Scientist: The target is a four helix bundle protein from Bacteroidota.

Target sequence: MFLQLAHTKLNAYQETRKFTLECYKVTRLLPADERFAMVQQLRRAALSAHLNLAEGASRKSIAERKRYFEISRGSVIEVDTAVGIAFELKYLKMEDLESIGELIVNTFKLLTGLINQSNNTDN

Starting minibinder: SREERLEHLTDMYRYNVWRLRLLLKAVARDIARGESGNNAALSEEIYRALVSTIESLARQIAAVEASQ

The predicted pose of the binder on its target:
């Protein structure tokens, strides 16, 4: 990583990074016929969460920062939903979900905190 | 089949109980760190949705078991 970010953004940056990497790891457990379907969608959403956090952290406008953080959080919801479907389809067992489940909850809460901080400053 | 439906409902019940356990673990960690205030309302909303889902699944399981 070539760039350094502010302390608060660094914590969320690290959490979305771990989230994205764990998502990629989980997609390797999916069956081969999902390679161009669920695998592609999960990896797109996971990477989107991390990239939109980084984009929001680079913006000066409070409204733009909030918008990017909201997009990032939406991508976490997409991953949570898709993982639930993967479990229902029997692609994943509950033990496969321990790490990604914790990262989904933690990343969602960190992003919600960033969005709420943006609501407290209008200037 | 009845057996397939019961297995599916039981799997989804166990999955949602596991999700609730993860939420409670995250909340307990926030409290231990003194960080409980930032997301309390959101955690309560998620908690209530999970409990509602678990109760619905329990009722569906009971209905399938009673249908014999």
């Amino acid at each position: 990583m070539f760039l350094q970010l502010a302390h608060t953004k660094l914590n969320a940056y690290q959490e979305t990074r771990k989230f994205t990497l764990e998502c990629y790891k989980v997609t390797r457990l999916l069956p081969a016929d999902e390679r161009f379907a669920m695998v592609q969608q999960l990896r797109r959403a996971a990477l989107s969460a991390h990239l939109n956090l980084a984009e929001g952290a680079s913006r000066k406008s409070i409204a733009e920062r909030k918008r990017y953080f909201e997009i990032s959080r939406g991508s976490v919801i997409e991953v949570d939903t898709a993982v639930g479907i993967a479990f229902e389809l029997k692609y994943l067992k509950m033990e496969d979900l321990e790490s990604i489940g914790e990262l989904i909850v933690n990343t969602f809460k960190l992003l919600t905190g960033l969005i709420n901080q943006s609501n407290n400053t209008d200037n | 089949s009845r057996e397939e439906r019961l297995e599916h409902l039981t799997d989804m019940y166990r999955y949602n109980v596991w999700r609730l356990r993860l939420l409670l673990k995250a909340v307990a960690r926030d409290i231990a760190r003194g960080e409980s205030g930032n997301n309390a309302a959101l955690s309560e909303e998620i908690y209530r949705a999970l409990v509602s889902t678990i109760e619905s699944l329990a009722r569906q399981i009971a209905a399938v078991e009673a249908s014999q």

The structures and binding effects here are all computed predictions, so experiments might show something different.

How does the binder fare with R19D+K25Q?

Colleague: It scores below the starting design. On the binder's first helix, Arg19 forms a salt bridge with target Asp80, and Lys25 with target Glu102. Both replacements remove a positive charge, and Asp19 would face another acid. That is a plausible cost, though the variant cannot be placed reliably on the target.

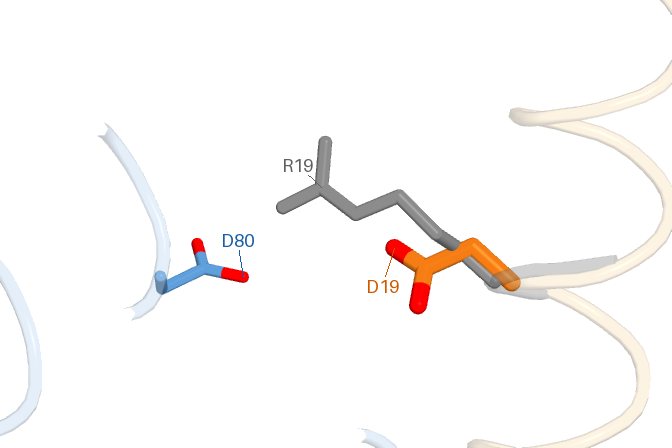
R19D is overlaid on the earlier design's pose near target Asp80, with the old side chain gray, the new one orange and the target blue. In every panel, a dashed line is a polar contact in that particular model; the text counts only contacts that most of the models share.

Scientist: What about Y15E+N39E+S43Q?

Colleague: The predicted effect is negative. Binder Tyr15 lies against target Gly84, Phe87 and Leu97, while Asn39 in the binder's loop and Ser43 on its second helix hydrogen-bond to target Lys109. The new contacts are uncertain, but glutamate seems a poor substitute for a ring on a nonpolar patch.

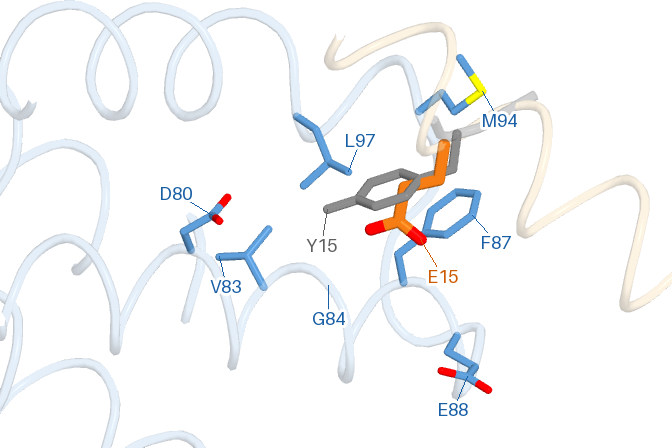
Y15E is overlaid on the earlier pose, near target Gly84, Phe87 and Leu97.

Scientist: And H8K+R14I, on the first helix?

Colleague: That design underperforms the start in silico. Binder His8 rests against target Glu88, and binder Arg14 only grazes target Met94. Lysine near an acid and isoleucine near methionine both sound reasonable, but no dependable pose emerges, so the contacts leave this result unexplained.

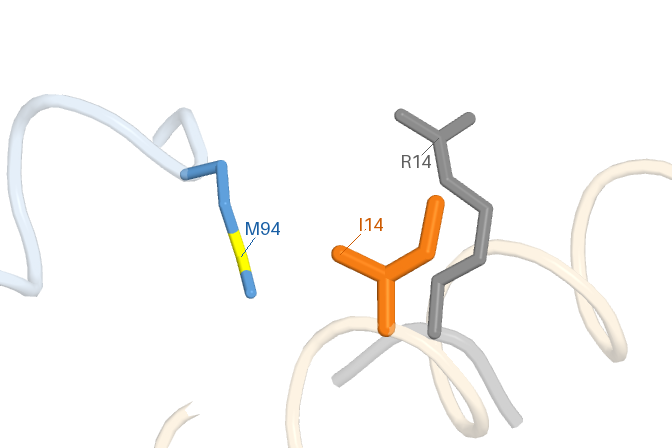
R14I is shown beside target Met94.

Scientist: What does R19Y+N39L do?

Colleague: It is predicted to weaken binding. Tyrosine cannot reproduce binder Arg19's salt bridge to target Asp80, and a leucine side chain cannot replace binder Asn39's hydrogen bond to the backbone of target Lys109. Either loss could matter, although where the new residues settle is unclear.

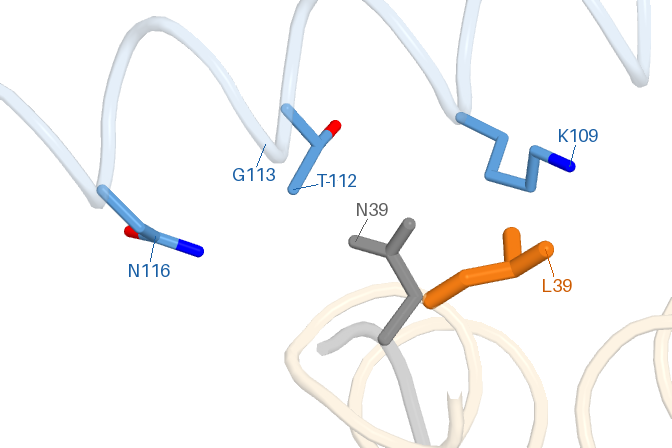
N39L appears with target Lys109, Thr112, Gly113 and Asn116.

Scientist: How does R29Y+S43N compare?

Colleague: It scores far below the start. Binder Arg29 hydrogen-bonds to target Asn106, and binder Ser43 to target Lys109. The new side chains can form hydrogen bonds too, but their different reach and shape may not suit these partners. Without a trustworthy pose, that remains a guess.

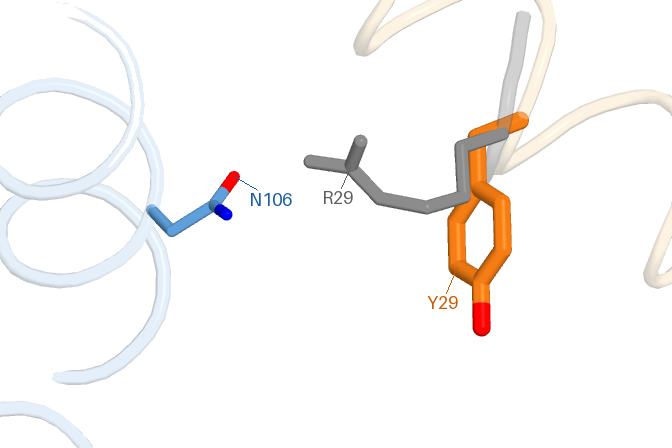
R29Y is shown next to target Asn106.

Scientist: What happens with D11K+N39H?

Colleague: The design is predicted to bind more weakly. Binder Asp11 sits against target Phe87 and pairs with target Lys90, so lysine there would bring like charges together. Histidine may also disturb the binder loop's hydrogen bond to target Lys109. The new arrangement is unresolved.

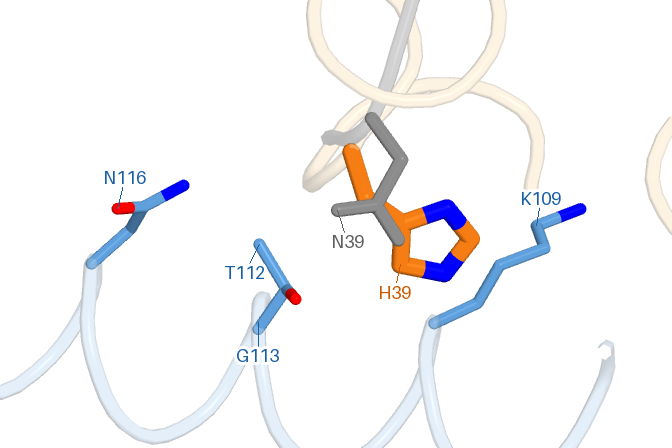
N39H is drawn among target Lys109, Thr112, Gly113 and Asn116.

Scientist: And K25R+N39Q+L42E?

Colleague: This outperforms the start in silico and becomes the best design so far, carrying all three replacements forward. Binder Arg25 keeps the salt bridge to target Glu102. The longer Gln39 retains the hydrogen bond to target Lys109's backbone and also reaches target Thr112. At binder position 42, leucine lies against target Phe108 and Thr112, whereas glutamate keeps Thr112 and hydrogen-bonds to target Asn116. Elsewhere, binder Trp18 gains a hydrogen bond to target Glu98. The added polar contacts may help, but no single replacement can take the credit.

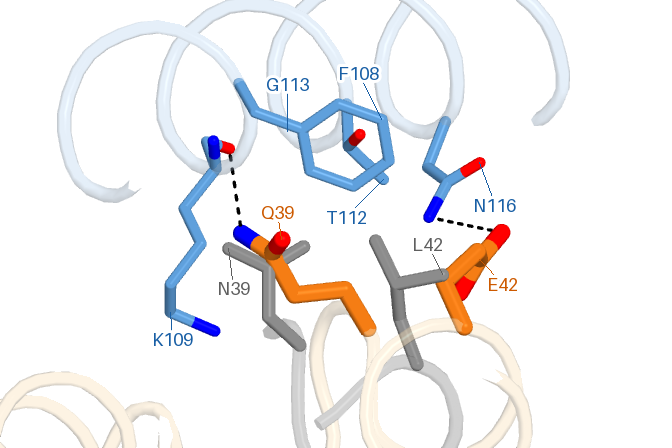
N39Q+L42E is shown with target Phe108, Lys109, Thr112 and Asn116.

Scientist: From there, what does W18H+D30W do?

Colleague: Its predicted effect is negative. The smaller His18 still meets target Met94 and Leu97 but gives up tryptophan's contacts with target Glu98 and Gly101. Binder Trp30 leans on target Lys109 where aspartate forms a salt bridge, and some packing elsewhere disappears, including binder Met12 against target Phe87. The lost charge pairing may be part of the cost.

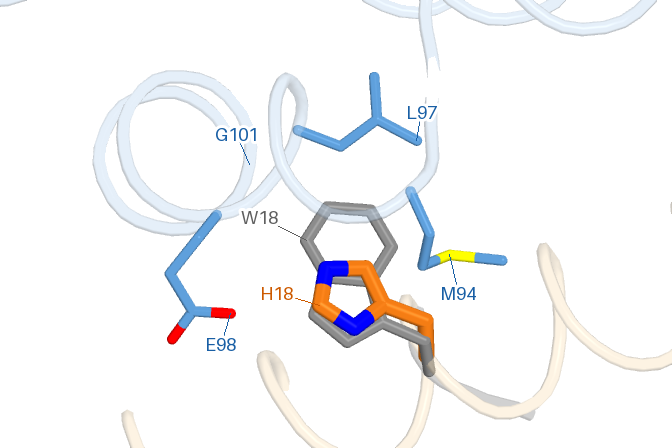
W18H appears with target Met94, Leu97, Glu98 and Gly101.

Scientist: How about H8N+R29Q+N38R?

Colleague: It is predicted to bind far more weakly than the best design so far. There, binder His8 hydrogen-bonds to target Glu88, Arg29 to target Asn106, and the backbone of loop residue Asn38 to target Asn116. Disturbing these scattered sites together may be too much, though the variant's own contacts cannot be assigned reliably.

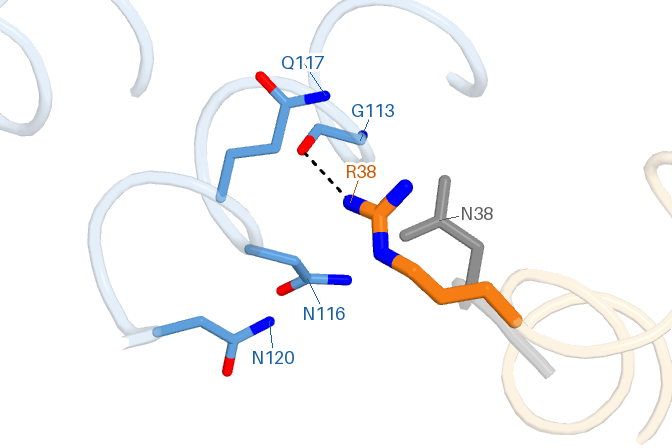
N38R is shown near target Gly113, Asn116, Gln117 and Asn120.

Scientist: What comes of R29K+A49P?

Colleague: It underperforms in silico. Binder Lys29 keeps the charge but loses arginine's hydrogen bond to target Asn106, and hydrogen bonds from binder Trp18, Asn38 and Gln39 also vanish. Position 49 has no stable target contact either way, but proline could distort the binder's second helix and so act indirectly.

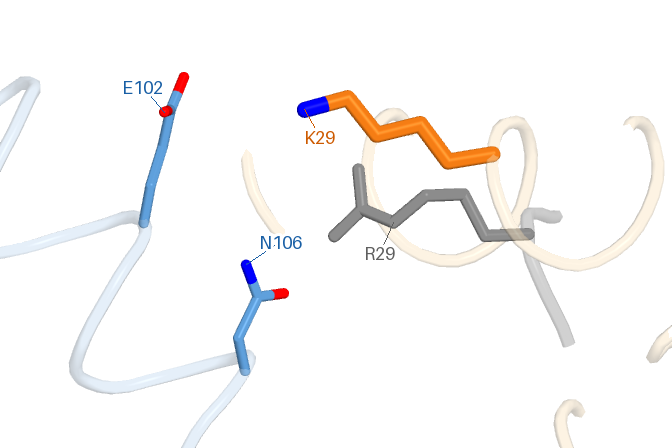
R29K is drawn beside target Glu102 and Asn106.

Scientist: And D11Q+L22Y+L23M?

Colleague: The predicted effect is strongly negative. Gln11 removes the charge that pairs with target Lys90. Binder Leu22 fits against target Gly101 and Glu102, where tyrosine may be too bulky, while binder Leu23 only brushes target Val105. No reliable pose is available to confirm any crowding.

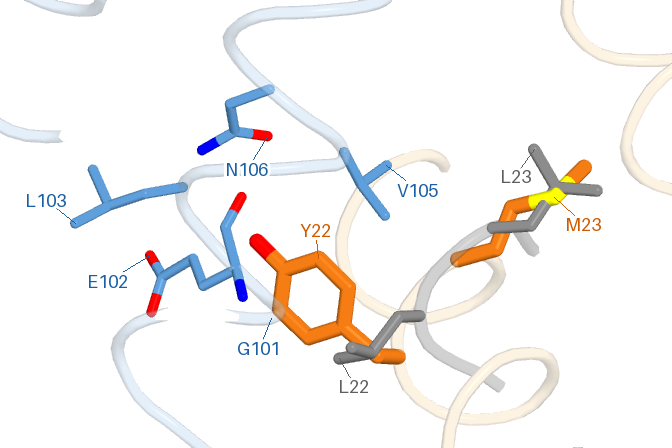
L22Y+L23M appears with target Gly101, Glu102 and Val105.

Scientist: Where does H8Y+Q39G land?

Colleague: It scores about level with the best design so far, which is retained. Binder Tyr8 reproduces histidine's packing and hydrogen bond with target Glu88. Gly39 loses glutamine's hydrogen bond to target Lys109 and only skims the surface, and binder Asn38 loses its bond to target Asn116. The contacts do not explain why those losses are tolerated.

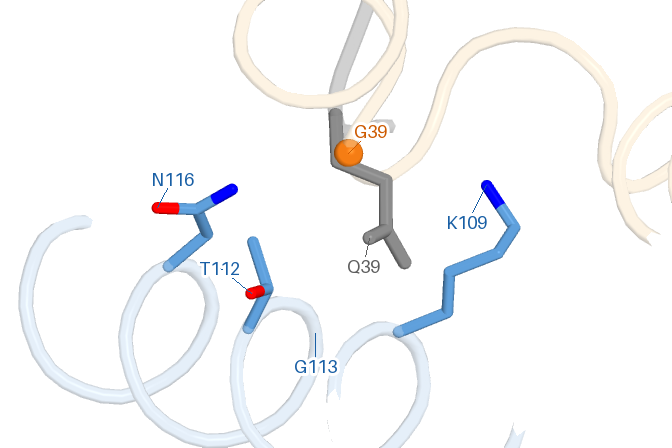
Q39G is shown with target Lys109, Thr112 and Asn116.

Scientist: What about L23F+Q39E+E42F?

Colleague: That combination is predicted to weaken binding. Binder Phe23, like leucine, just grazes target Val105. Glu39 loses the hydrogen bond to target Lys109's backbone, plausibly because it lacks glutamine's donor group. Phe42 rests on target Phe108 and Thr112 but gives up the bond to target Asn116. The added nonpolar contact may not repay these polar losses.

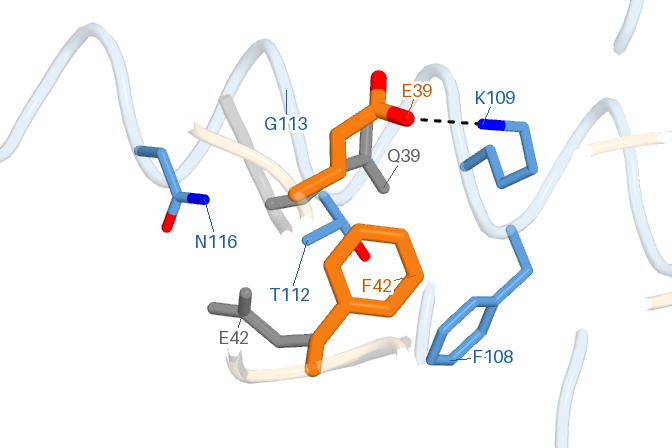
Q39E+E42F is drawn with target Phe108, Lys109, Thr112 and Asn116.

Scientist: How does D11S+W18L fare?

Colleague: It scores above the best design so far and takes its place. Binder Leu18 stays against target Met94 and Leu97 but lacks tryptophan's contacts with target Glu98 and Gly101. Ser11 loses the salt bridge to target Lys90 and hardly reaches target Phe87. Hydrogen bonds from binder His8 and Gln39 go too, so the contacts do not explain the gain. Leucine may simply fit the nonpolar patch more comfortably, but the replacements cannot be separated.

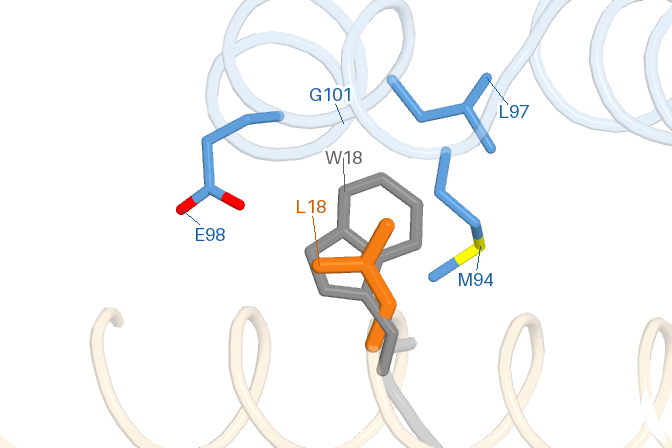
W18L is shown with target Met94, Leu97, Glu98 and Gly101.

Scientist: With those included, what does R14K+L18Y do?

Colleague: The design is predicted to bind more weakly. Binder Lys14, like arginine, makes only glancing contact with target Met94. Tyr18 keeps target Met94 and Leu97 and adds a hydrogen bond to target Glu98's backbone. In the binder loop, Gln39 regains its bond to target Lys109 while Asn38 loses one to target Gly113. These mixed changes offer no clear explanation.

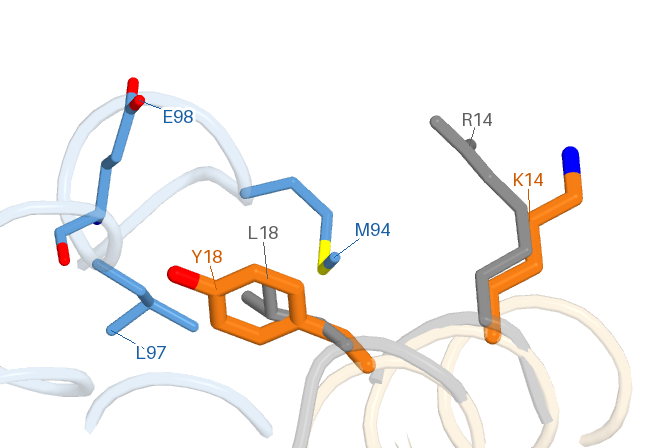
R14K+L18Y appears beside target Met94, Leu97 and Glu98.

Scientist: And Y15F+R19E?

Colleague: It underperforms by a wide margin in silico. Phe15 keeps the ring that lies against target Gly84, Phe87 and Leu97 but drops the hydroxyl, while Glu19 reverses the charge facing target Asp80. Repulsion is a likely contributor, though the pose is uncertain and the hydroxyl might matter too.

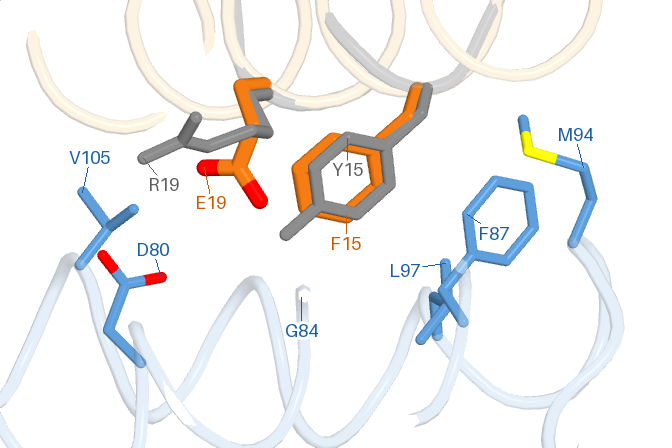
Y15F+R19E is overlaid on the earlier pose, near target Asp80, Gly84, Phe87 and Leu97.

Scientist: What is the result for R19K+R29Q?

Colleague: It scores below the best design so far. Binder Lys19 preserves the salt bridge to target Asp80. Binder Arg29 pairs with target Glu102 in the parent design, whereas Gln29 scarcely reaches target Glu102 or Asn106. That points toward the shorter, neutral glutamine, without clearing the lysine.

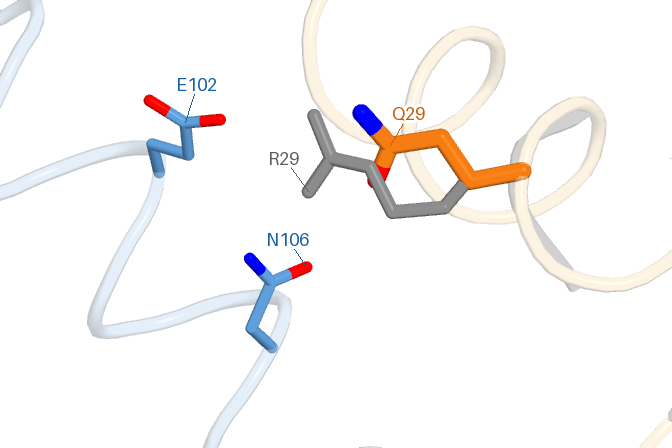
R29Q is shown with target Glu102 and Asn106.

Scientist: How about D30G+Q39R?

Colleague: The predicted effect is negative. Gly30 abandons the salt bridge to target Lys109, and binder residue 39 shifts from target Thr112 to Gly113. Binder Asn38 loses its hydrogen bonds to the target, and Glu42 comes off target Thr112. Flexible glycine and bulky arginine together may unsettle the loop region.

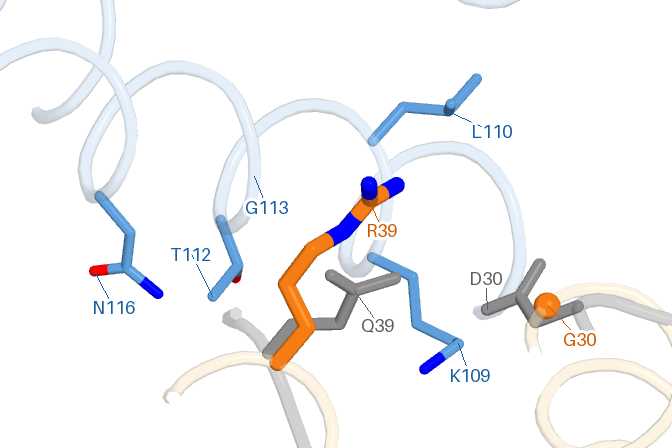
D30G+Q39R is drawn with target Lys109, Thr112, Gly113 and Asn116.

Scientist: And N16W+L23F?

Colleague: It is predicted to bind more tightly, and both replacements are kept. Binder position 16 has no persistent target contact before or after, and Phe23 only brushes target Val105, as leucine does. Farther away, binder Gln39 gains hydrogen bonds to the backbone and side chain of target Lys109. The larger residues might adjust the binder's own packing, but their target contacts do not account for the gain.

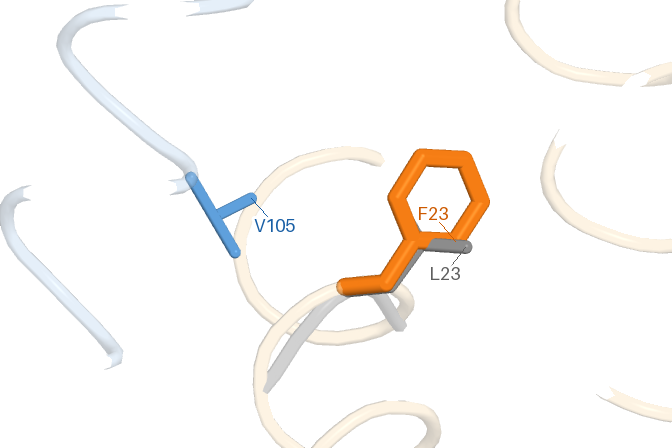
L23F is shown beside target Val105.

Scientist: Which design is best overall?

Colleague: The one carrying D11S+N16W+W18L+L23F+K25R+N39Q+L42E. It scores far above the start, and its interface is predicted with confidence.

Final sequence: SREERLEHLTSMYRYWVLRLRLFLRAVARDIARGESGNQAAESEEIYRALVSTIESLARQIAAVEASQ

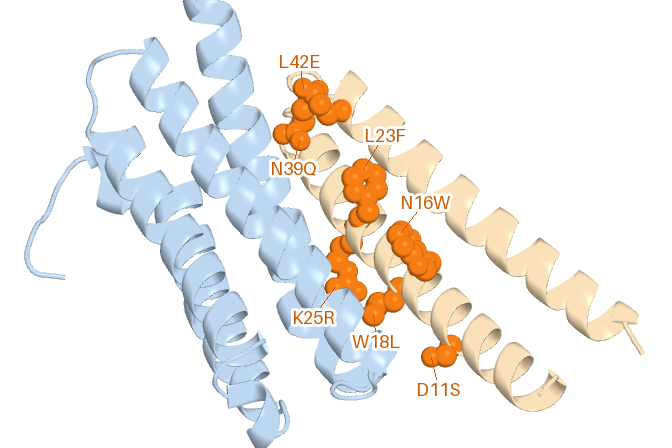
The final complex shows the target in pale blue and the binder in pale orange, with side chains that differ from the start as orange spheres.

Scientist: So what does this target want from a binder?

Colleague: The predictions favor a first helix that combines nonpolar packing with positive charges. Binder Met12, Tyr15 and Leu18 cover the patch around target Phe87, Met94 and Leu97, His8 rests on target Glu88, and Leu22 fits over target Gly101. Binder Arg19, Arg21 and Arg25 meet target Asp80, Glu98 and Glu102, while the long Arg29 reaches target Asn106.

Around the loop and second helix, they favor mostly polar side chains: binder Asp30, Gln39 and Ser43 surround target Lys109, and Glu42 bonds to target Asn116, with Ile46 supplying a nonpolar partner for target Phe108. Aromatic residues at binder positions 16 and 23 are favored as a pair, perhaps indirectly.

The predictions disfavor designs that put an acid at binder position 15 or 19, replace Arg29 or Asp30, enlarge Leu22, or place proline in the second helix. Because the replacements come in groups, each preference is an inference, and extra contacts alone do not guarantee tighter predicted binding.